# Substitutions in a minibinder against L-rhamnose mutarotase

The target was L-rhamnose mutarotase from Bacteroidota.

Target sequence: MQNSFNRYCKTMELRNDGALIEAYKKIHAKGAAWPEITQGMKEVGILDMEIYLFGNKLFMIMDTVADFDHNKAMEELAMKPRQSEWEAYVAKFQDASAEATADQKWQLMERIYKMNE

Starting binder sequence: DEEYLRAVFRLRARAAIRRIVRAAREGGGESPEDIIARALRRFVRQAEDLRARLAEEGDLDEDARAAFERLYREALRRIVDEGREELRRQQ

This is the structural model for those sequences.
Amino acid sequence: MQNSFNRYCKTMELRNDGALIEAYKKIHAKGAAWPEITQGMKEVGILDMEIYLFGNKLFMIMDTVADFDHNKAMEELAMKPRQSEWEAYVAKFQDASAEATADQKWQLMERIYKMNE
Amino acid sequence: DEEYLRAVFRLRARAAIRRIVRAAREGGGESPEDIIARALRRFVRQAEDLRARLAEEGDLDEDARAAFERLYREALRRIVDEGREELRRQQ
């Protein structure tokens, strides 16, 4: 098989406030995640997710099942238990509308290089 | 607070309407009424779960409860009205 998973790389900006940035890091620390959020992501075919921070900019790597329909999966994710509560909760840290979905906030990045093609 | 609840209900209503539109486009033979009913049942269950959790946490005083019920009814009506409108466009 040519590909056993898909990879999406996305970016977002946090509000440029040191205290808010530190609080954002804390709510994503090991053991701090809401179990329902992780479960909802797994149910729609997300295999793993890592979020990196530089200044106030976030970089997210999202690995998915090979037969992943991204837009359908994001629509399903928005309906999962507590997803809207989590999105409304984290909005105070983000440089985006509180009423925007996660899919509207995270911008897909263009891959400009891959060594092994 | 009321701003948080407003965001939650607006996000949920938008998600429900998007799901209604997708279900209609997939053409599974389900009637418009059944598509909307299914979306509403999910919305109502999630609202009931949220209400219960807020009450358990002591976050549902009289003002918060009034705001909750107002925003809940507003979101329900929005899902029905906009959901029906979207289904008419596709049929």
């Amino acid at each position: 098989m040519q590909n056993s998973f898909n990879r999406y790389c996305k970016t977002m900006e946090l509000r440029n406030d040191g205290a808010l940035i530190e609080a954002y890091k804390k709510i994503h620390a090991k053991g701090a995640a809401w179990p329902e959020i992780t479960q909802g992501m797994k149910e729609v075919g997300i295999l793993d997710m890592e979020i990196y921070l530089f200044g106030n900019k976030l970089f997210m790597i999202m690995d998915t099942v090979a037969d992943f329909d991204h837009n359908k999966a994001m629509e399903e994710l928005a309906m999962k238990p507590r997803q809207s509560e989590w999105e409304a909760y984290v909005a105070k840290f983000q440089d985006a509308s509180a009423e925007a979905t996660a899919d509207q906030k995270w911008q897909l990045m263009e891959r400009i290089y891959k060594m092994n093609e | 607070d009321e701003e948080y609840l407003r965001a939650v209900f607006r996000l949920r209503a938008r998600a429900a309407i998007r799901r209604i539109v997708r279900a209609a486009r997939e053409g599974g033979g389900e009637s418009p009424e059944d598509i909307i009913a299914r979306a509403l049942r999910r919305f109502v269950r999630q609202a009931e779960d949220l209400r219960a959790r807020l009450a358990e946490e002591g976050d549902l005083d009289e003002d918060a409860r009034a705001a909750f019920e107002r925003l809940y009814r507003e979101a329900l009506r929005r899902i029905v009205d906009e959901g029906r409108e979207e289904l008419r466009r596709q049929q």

All structures and binding effects described here are model predictions, and experiments might show something different.

## The salt bridges of helix 1 and the contacts of helix 2

Round 1 combined p.Arg10Lys and p.Arg22Lys in the binder, and the pair was predicted to be strongly deleterious. In the parent (the best design so far, here the starting one), Arg10 formed a salt bridge with the target's Glu99, while Arg22 lay against its Lys72 and paired with its Glu75. The variant could not be placed reliably on the target. Lysine keeps the charge but lacks arginine's reach and broad hydrogen-bonding head, which may have mattered at either site.

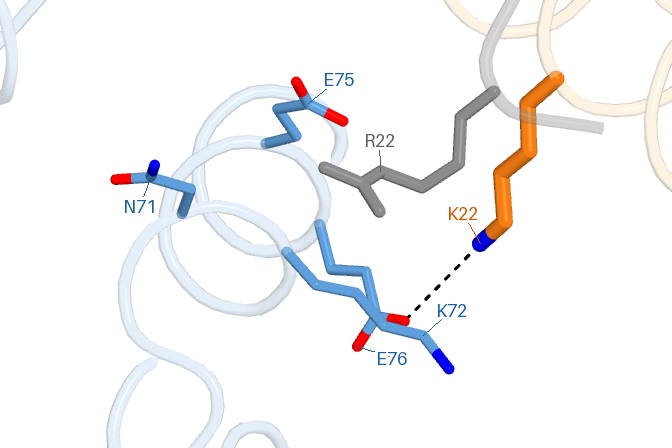
The p.Arg22Lys substitution near target Lys72 and Glu75, with the old side chain in gray, the new one in orange and target residues in blue. These views use one predicted model apiece and draw its polar contacts as dashes; the discussion ignores those that don't recur across predictions.

In round 2, p.Leu50Glu was predicted to be strongly deleterious. Leu50, on the binder's helix 2, had rested against the target's Glu85, and no dependable binding mode emerged without it. Replacing a hydrophobic contact with a carboxylate next to another carboxylate probably introduced repulsion.

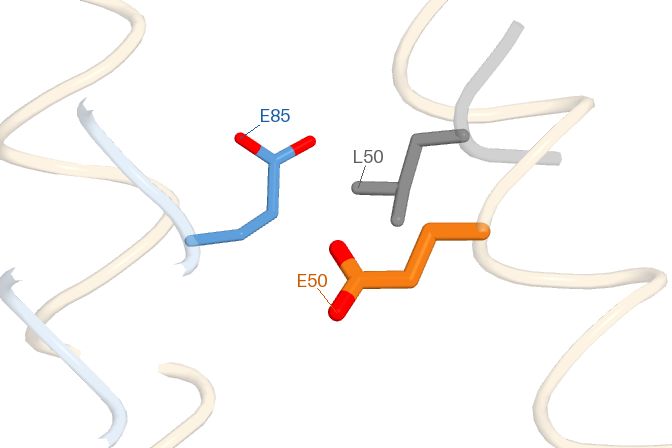
The p.Leu50Glu substitution beside target Glu85.

Round 3 tested p.Arg42Ile, which was predicted to be deleterious. Arg42 had touched the target's Met79 and hydrogen-bonded to its backbone, despite lying near the like-charged Lys80. Ile42 made no lasting contact, and the binder's Arg19 picked up a bond to that backbone. Helix 1 also lost packing against target Lys72, Ala78 and Ser84, so the cost may have come from a wider shift in this parent's fit.

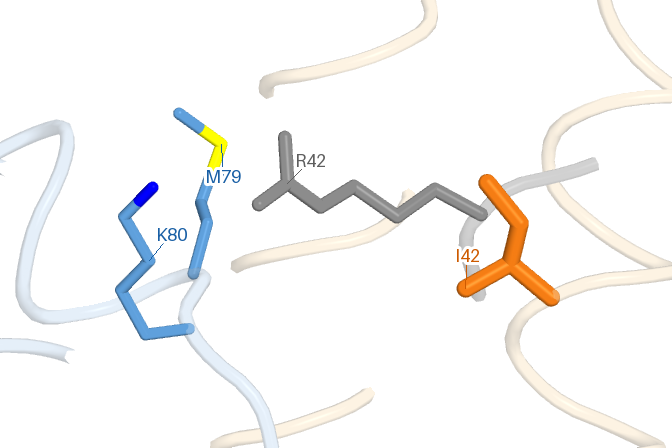
The p.Arg42Ile substitution near target Met79 and Lys80.

Together, p.Arg10Gln and p.Glu26Leu were predicted to be strongly deleterious in round 4. The binder's Arg10 and Glu26 had formed salt bridges toward opposite ends of the helix 1 contact, with target Glu99 and Lys72 respectively. Neither uncharged replacement can form such a bridge, a plausible reason why the variant's position was uncertain, though the two effects could not be separated.

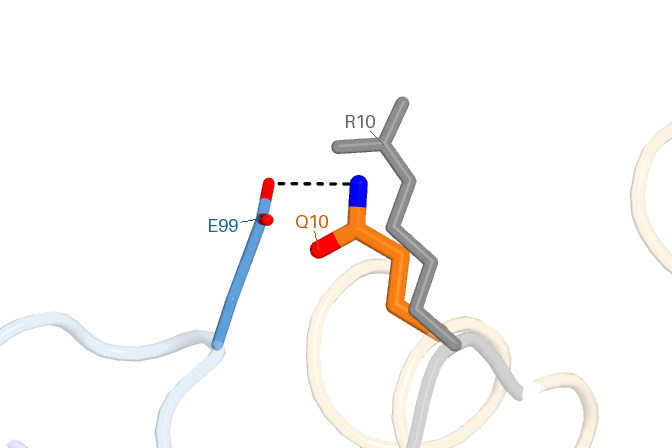
The p.Arg10Gln substitution beside target Glu99.

Round 5 paired p.Arg22Gln with p.Leu50Gly, and the predicted effect was strongly deleterious. Glutamine removed the charge facing the target's Glu75, while glycine removed the side chain resting on its Glu85 and may also have loosened helix 2. Either could explain why no trustworthy complex was obtained. The starting design remained the parent.

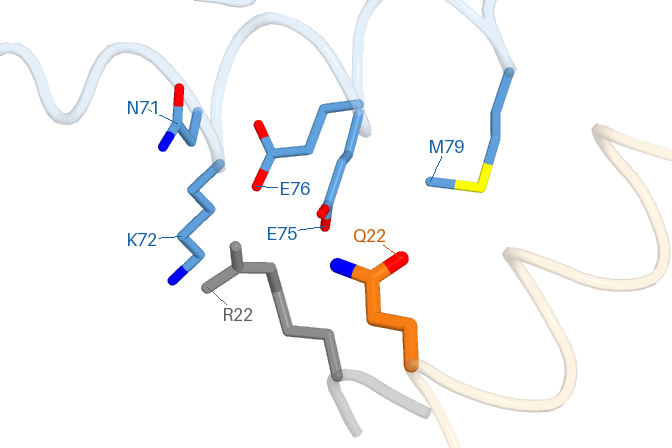
The p.Arg22Gln substitution near target Lys72, Glu75 and Glu76.

## From Ser84 and the Glu99 loop to Glu75

The substitutions of round 6, p.Arg12Tyr and p.Gln46Arg, were predicted to be neutral as a pair. The binder's Arg12 had hydrogen-bonded to target Ser84 and formed a salt bridge with Glu85; Tyr12 lay against both and hydrogen-bonded to Glu85. Gln46 had bonded to the backbone of target Met79, whereas the longer Arg46 touched that residue and bonded to Ser84 and the Ala78 backbone.

Elsewhere, the binder's Leu11 and Arg22 gained packing, but Glu26 and Arg53 lost their salt bridges and Ala7 left target Ala98. Gains and losses apparently balanced, and the pair was not carried forward.

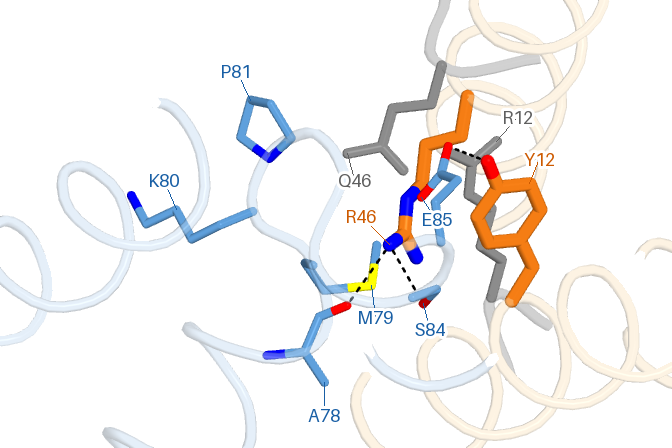
The p.Gln46Arg and p.Arg12Tyr substitutions near target Ala78, Met79, Ser84 and Glu85.

Round 7 introduced p.Ala7Ile and p.Arg14Lys, a combination predicted to be strongly deleterious. The binder's small Ala7 had sat against target Ala98, and Arg14 had hydrogen-bonded to both Gln104 and the backbone of Glu99. The variant found no convincing placement. Isoleucine may have crowded the target's loop, or lysine may have been unable to span both partners.

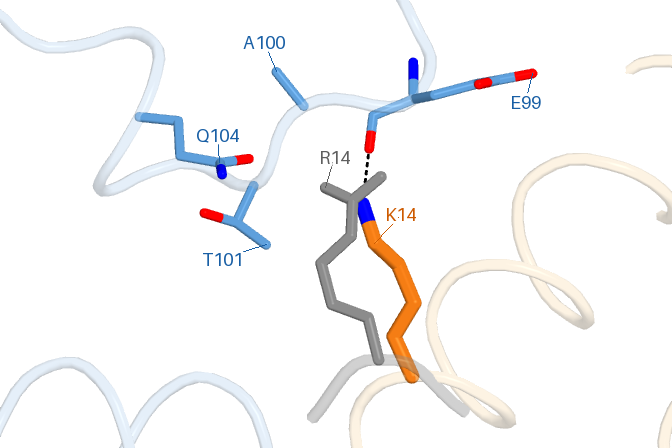
The p.Arg14Lys substitution near target Glu99, Thr101 and Gln104.

For p.Arg22Ile with p.Arg53His, in round 8, the prediction was strongly deleterious. The binder's Arg22 had paired with target Glu75, and Arg53 had paired with Glu85 while lying against the like-charged Arg82. Isoleucine is uncharged and histidine is shorter than arginine and mostly uncharged, so both salt bridges were probably forfeited. The resulting complex was too uncertain to show which mattered more.

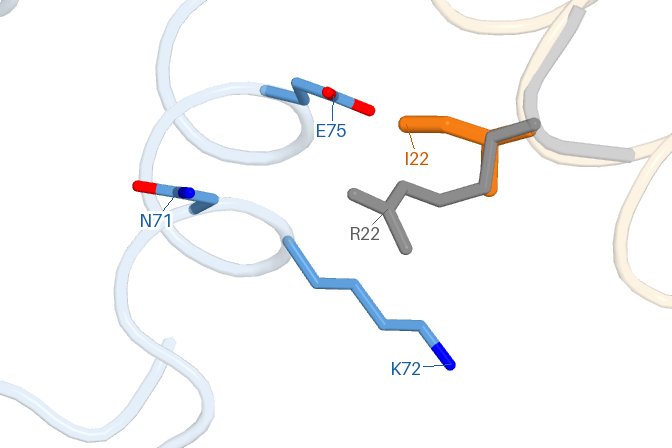
The p.Arg22Ile substitution near target Asn71, Lys72 and Glu75, with the variant laid onto the parent's pose.

In round 9, p.Leu11Asn alone was predicted to be strongly deleterious. The binder's Leu11 had nestled among target Ser84, Glu99 and Thr101, and the variant had no well-defined docking position. Even polar residues offer carbon surfaces for a leucine to cover, and the smaller, polar asparagine probably filled this space poorly.

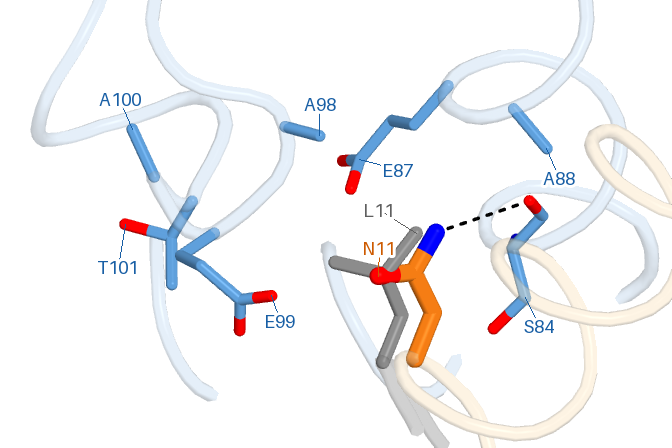
The p.Leu11Asn substitution among target Ser84, Ala88, Glu99 and Thr101.

## Around Glu85 and Met79

Round 10 brought p.Leu50Phe, which was predicted to be beneficial. Like the leucine, Phe50 rested against the target's Glu85. The binder's Leu11 gained contact with target Glu87 and Ala88, and Arg22 added packing against Glu75, although Arg12 lost its hydrogen bond to Ser84. The broad ring may have covered the carbon stem of Glu85 better, a reading consistent with the glutamate and glycine variants. This design became the parent.

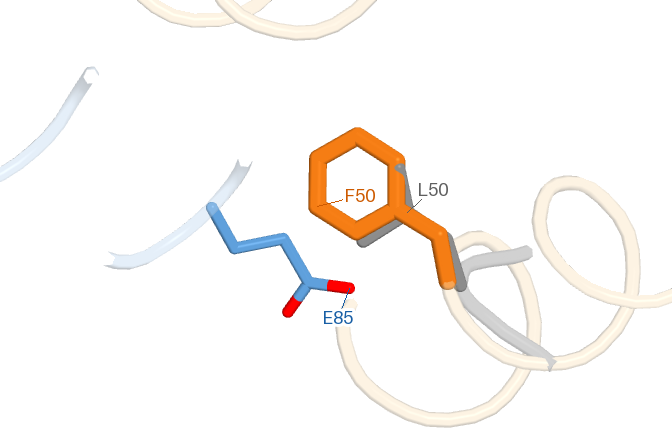
The p.Leu50Phe substitution beside target Glu85.

In round 11, p.Arg19Phe and p.Arg42Gly were together predicted to be beneficial. Both binder arginines had touched the target's Met79. Phe19 kept that contact, while Gly42 gave up both the packing and the hydrogen bond to the Met79 backbone. The binder's Arg12 moved onto Met79 and bonded to target Ser84 through its own backbone, losing its Ser84 packing and Glu85 salt bridge.

An aromatic ring suits methionine's hydrophobic, sulfur-containing side chain, and removing Arg42 may have eased repulsion from target Lys80. Neither substitution was tested alone, so the credit belonged to the pair. Both were carried into the new parent.

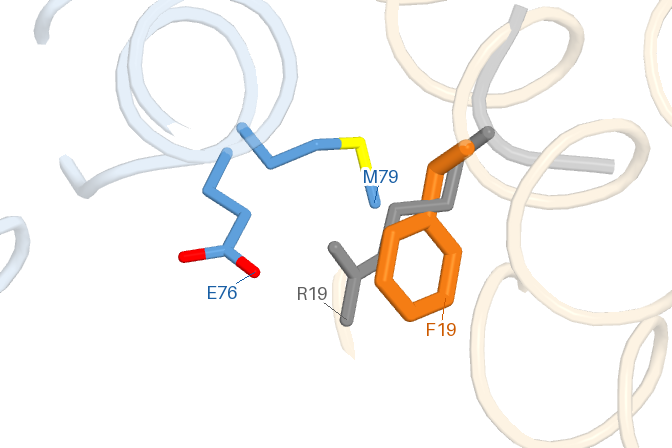
The p.Arg19Phe substitution near target Glu76 and Met79.

A charge reversal, p.Arg12Glu, was predicted to be strongly deleterious in round 12. The binder's Arg12 had lain against target Met79 and bonded through its backbone to Ser84, and the variant could not be positioned with any certainty. Since tyrosine had been tolerated here alongside Arg46, a positive charge did not seem essential. More likely, a negative charge was unwelcome near the target's Glu85.

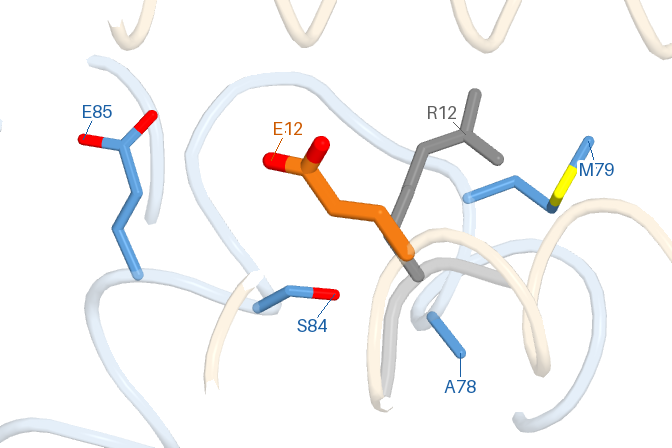
The p.Arg12Glu substitution near target Met79, Ser84 and Glu85, with the variant laid onto the parent's pose.

Round 13 joined p.Gln46Asn to p.Leu60Asp, with a predicted effect that was deleterious. Asn46 preserved the hydrogen bond to the target's Met79 backbone, and binder position 60, in a loop, made no regular target contact with either side chain. The binder's Arg12 traded its Met79 contact and backbone bond for Ser84 packing and the Glu85 salt bridge, and Ala7 left target Ala98. These contacts did not clearly explain the decline.

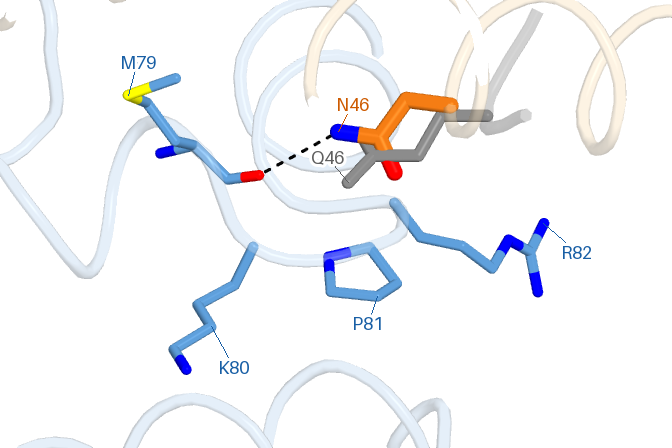
The p.Gln46Asn substitution near target Met79, Lys80 and Pro81.

## The Ala88 pocket and the Met79 flank

In round 14, p.Leu11Lys with p.Arg22Ala was predicted to be strongly deleterious. In this parent, the binder's Leu11 lay among target Glu87, Ala88, Glu99, Ala100 and Thr101. Lys11 touched Ser84, Glu87 and Ala88 and bonded to the Ala98 backbone, but it lost the packing along residues 99 to 101 and brought its charge near the target's Lys105. Ala22 only grazed target Glu75, with no salt bridge or Lys72 contact left.

The binder's Arg14 also lost its bond to target Gln104, and Ala7 its contact with Ala98. Either substitution could have been responsible for the decline.

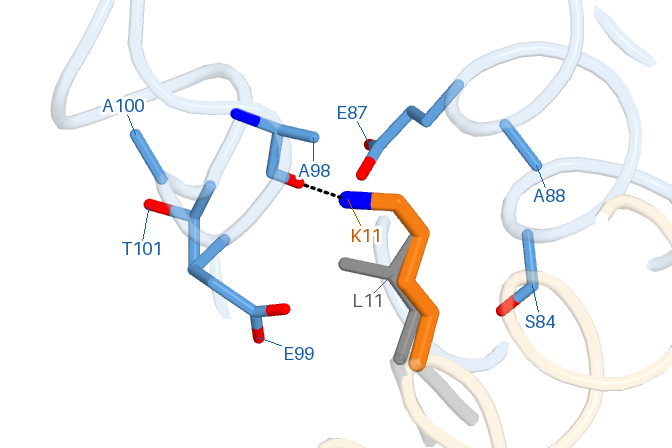
The p.Leu11Lys substitution among target Ser84, Glu87, Ala88, Ala98 and Glu99.

Round 15 combined p.Leu11Asn and p.Gln46Asn, and the result was predicted to be deleterious. Asn46 again held the target's Met79 backbone. Asn11 touched target Ser84 and bonded to its backbone, but gave up all of the leucine's contacts in this parent. The binder's Ala7 shifted from target Ala98 to Ala88, and Arg14 touched Thr101 but lost its bond to Gln104. As in round 9, asparagine seemed a poor replacement for hydrophobic bulk, although Asn46 may have contributed here.

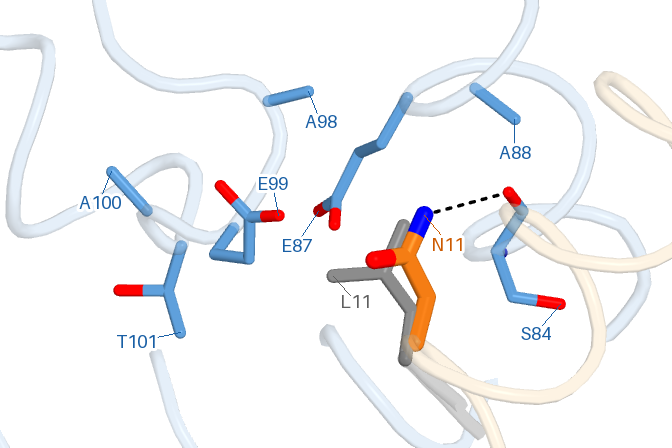
The p.Leu11Asn substitution among target Ser84, Glu87, Ala88 and Thr101.

In round 16, p.Gly42Ile was predicted to be neutral. Ile42 reached the target's Met79, which the glycine had not, while the binder's Arg12 left Met79 and lost its backbone bond, returning to Ser84 packing and the Glu85 salt bridge. One contact with the methionine apparently just replaced another. Unlike in round 3, isoleucine was replacing a residue with no contacts to lose, and Phe19 and Phe50 were present. The parent was kept.

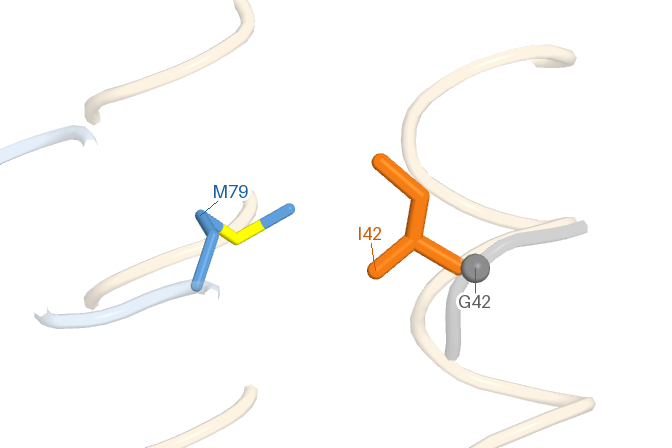
The p.Gly42Ile substitution beside target Met79.

## The resulting complex

The best design overall came from round 11 and carried p.Arg19Phe, p.Arg42Gly and p.Leu50Phe. Together these were predicted to be strongly beneficial relative to the start, with a confidently modelled interface.

Final binder sequence: DEEYLRAVFRLRARAAIRFIVRAAREGGGESPEDIIARALRGFVRQAEDFRARLAEEGDLDEDARAAFERLYREALRRIVDEGREELRRQQ

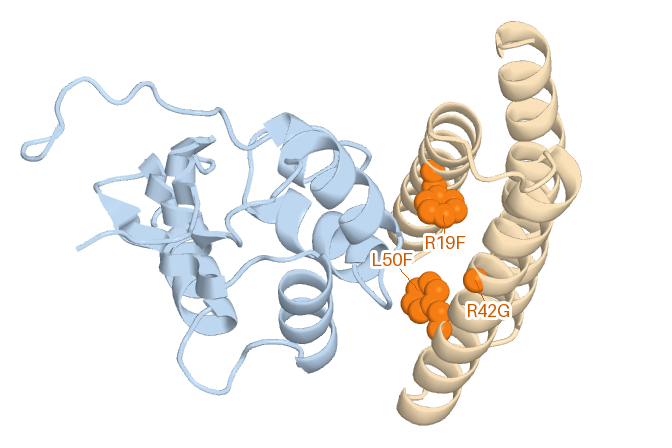
The whole final complex, with the target in pale blue, the binder in pale orange and side chains that differ from the start as orange spheres.

## What the target wants from a binder

The predictions favored hydrophobic side chains supported by polar contacts. On the binder, that meant leucine at position 11 between target Ala88 and the Glu99 loop, phenylalanine at 50 against Glu85, and phenylalanine at 19 against Met79, the last introduced together with glycine at 42. With those in place, position 42 accepted glycine or isoleucine. Binder Tyr4, Val8 and Ala15 added packing but were never varied.

The favored polar arrangement kept binder Arg10 and Arg14 at target Glu99 and Gln104, Arg18 and Arg22 at Glu75, Glu26 at Lys72, Gln46 at the Met79 backbone and Arg53 at Glu85. Arg18 was untested and the others changed only in pairs, so their individual importance remained uncertain, although every variant lacking Arg10 or Arg22 was predicted to fare much worse.

Most clearly, the predictions argued against glutamate at binder positions 12 and 50, near the target's Glu85, and against replacing Leu11 with a polar side chain.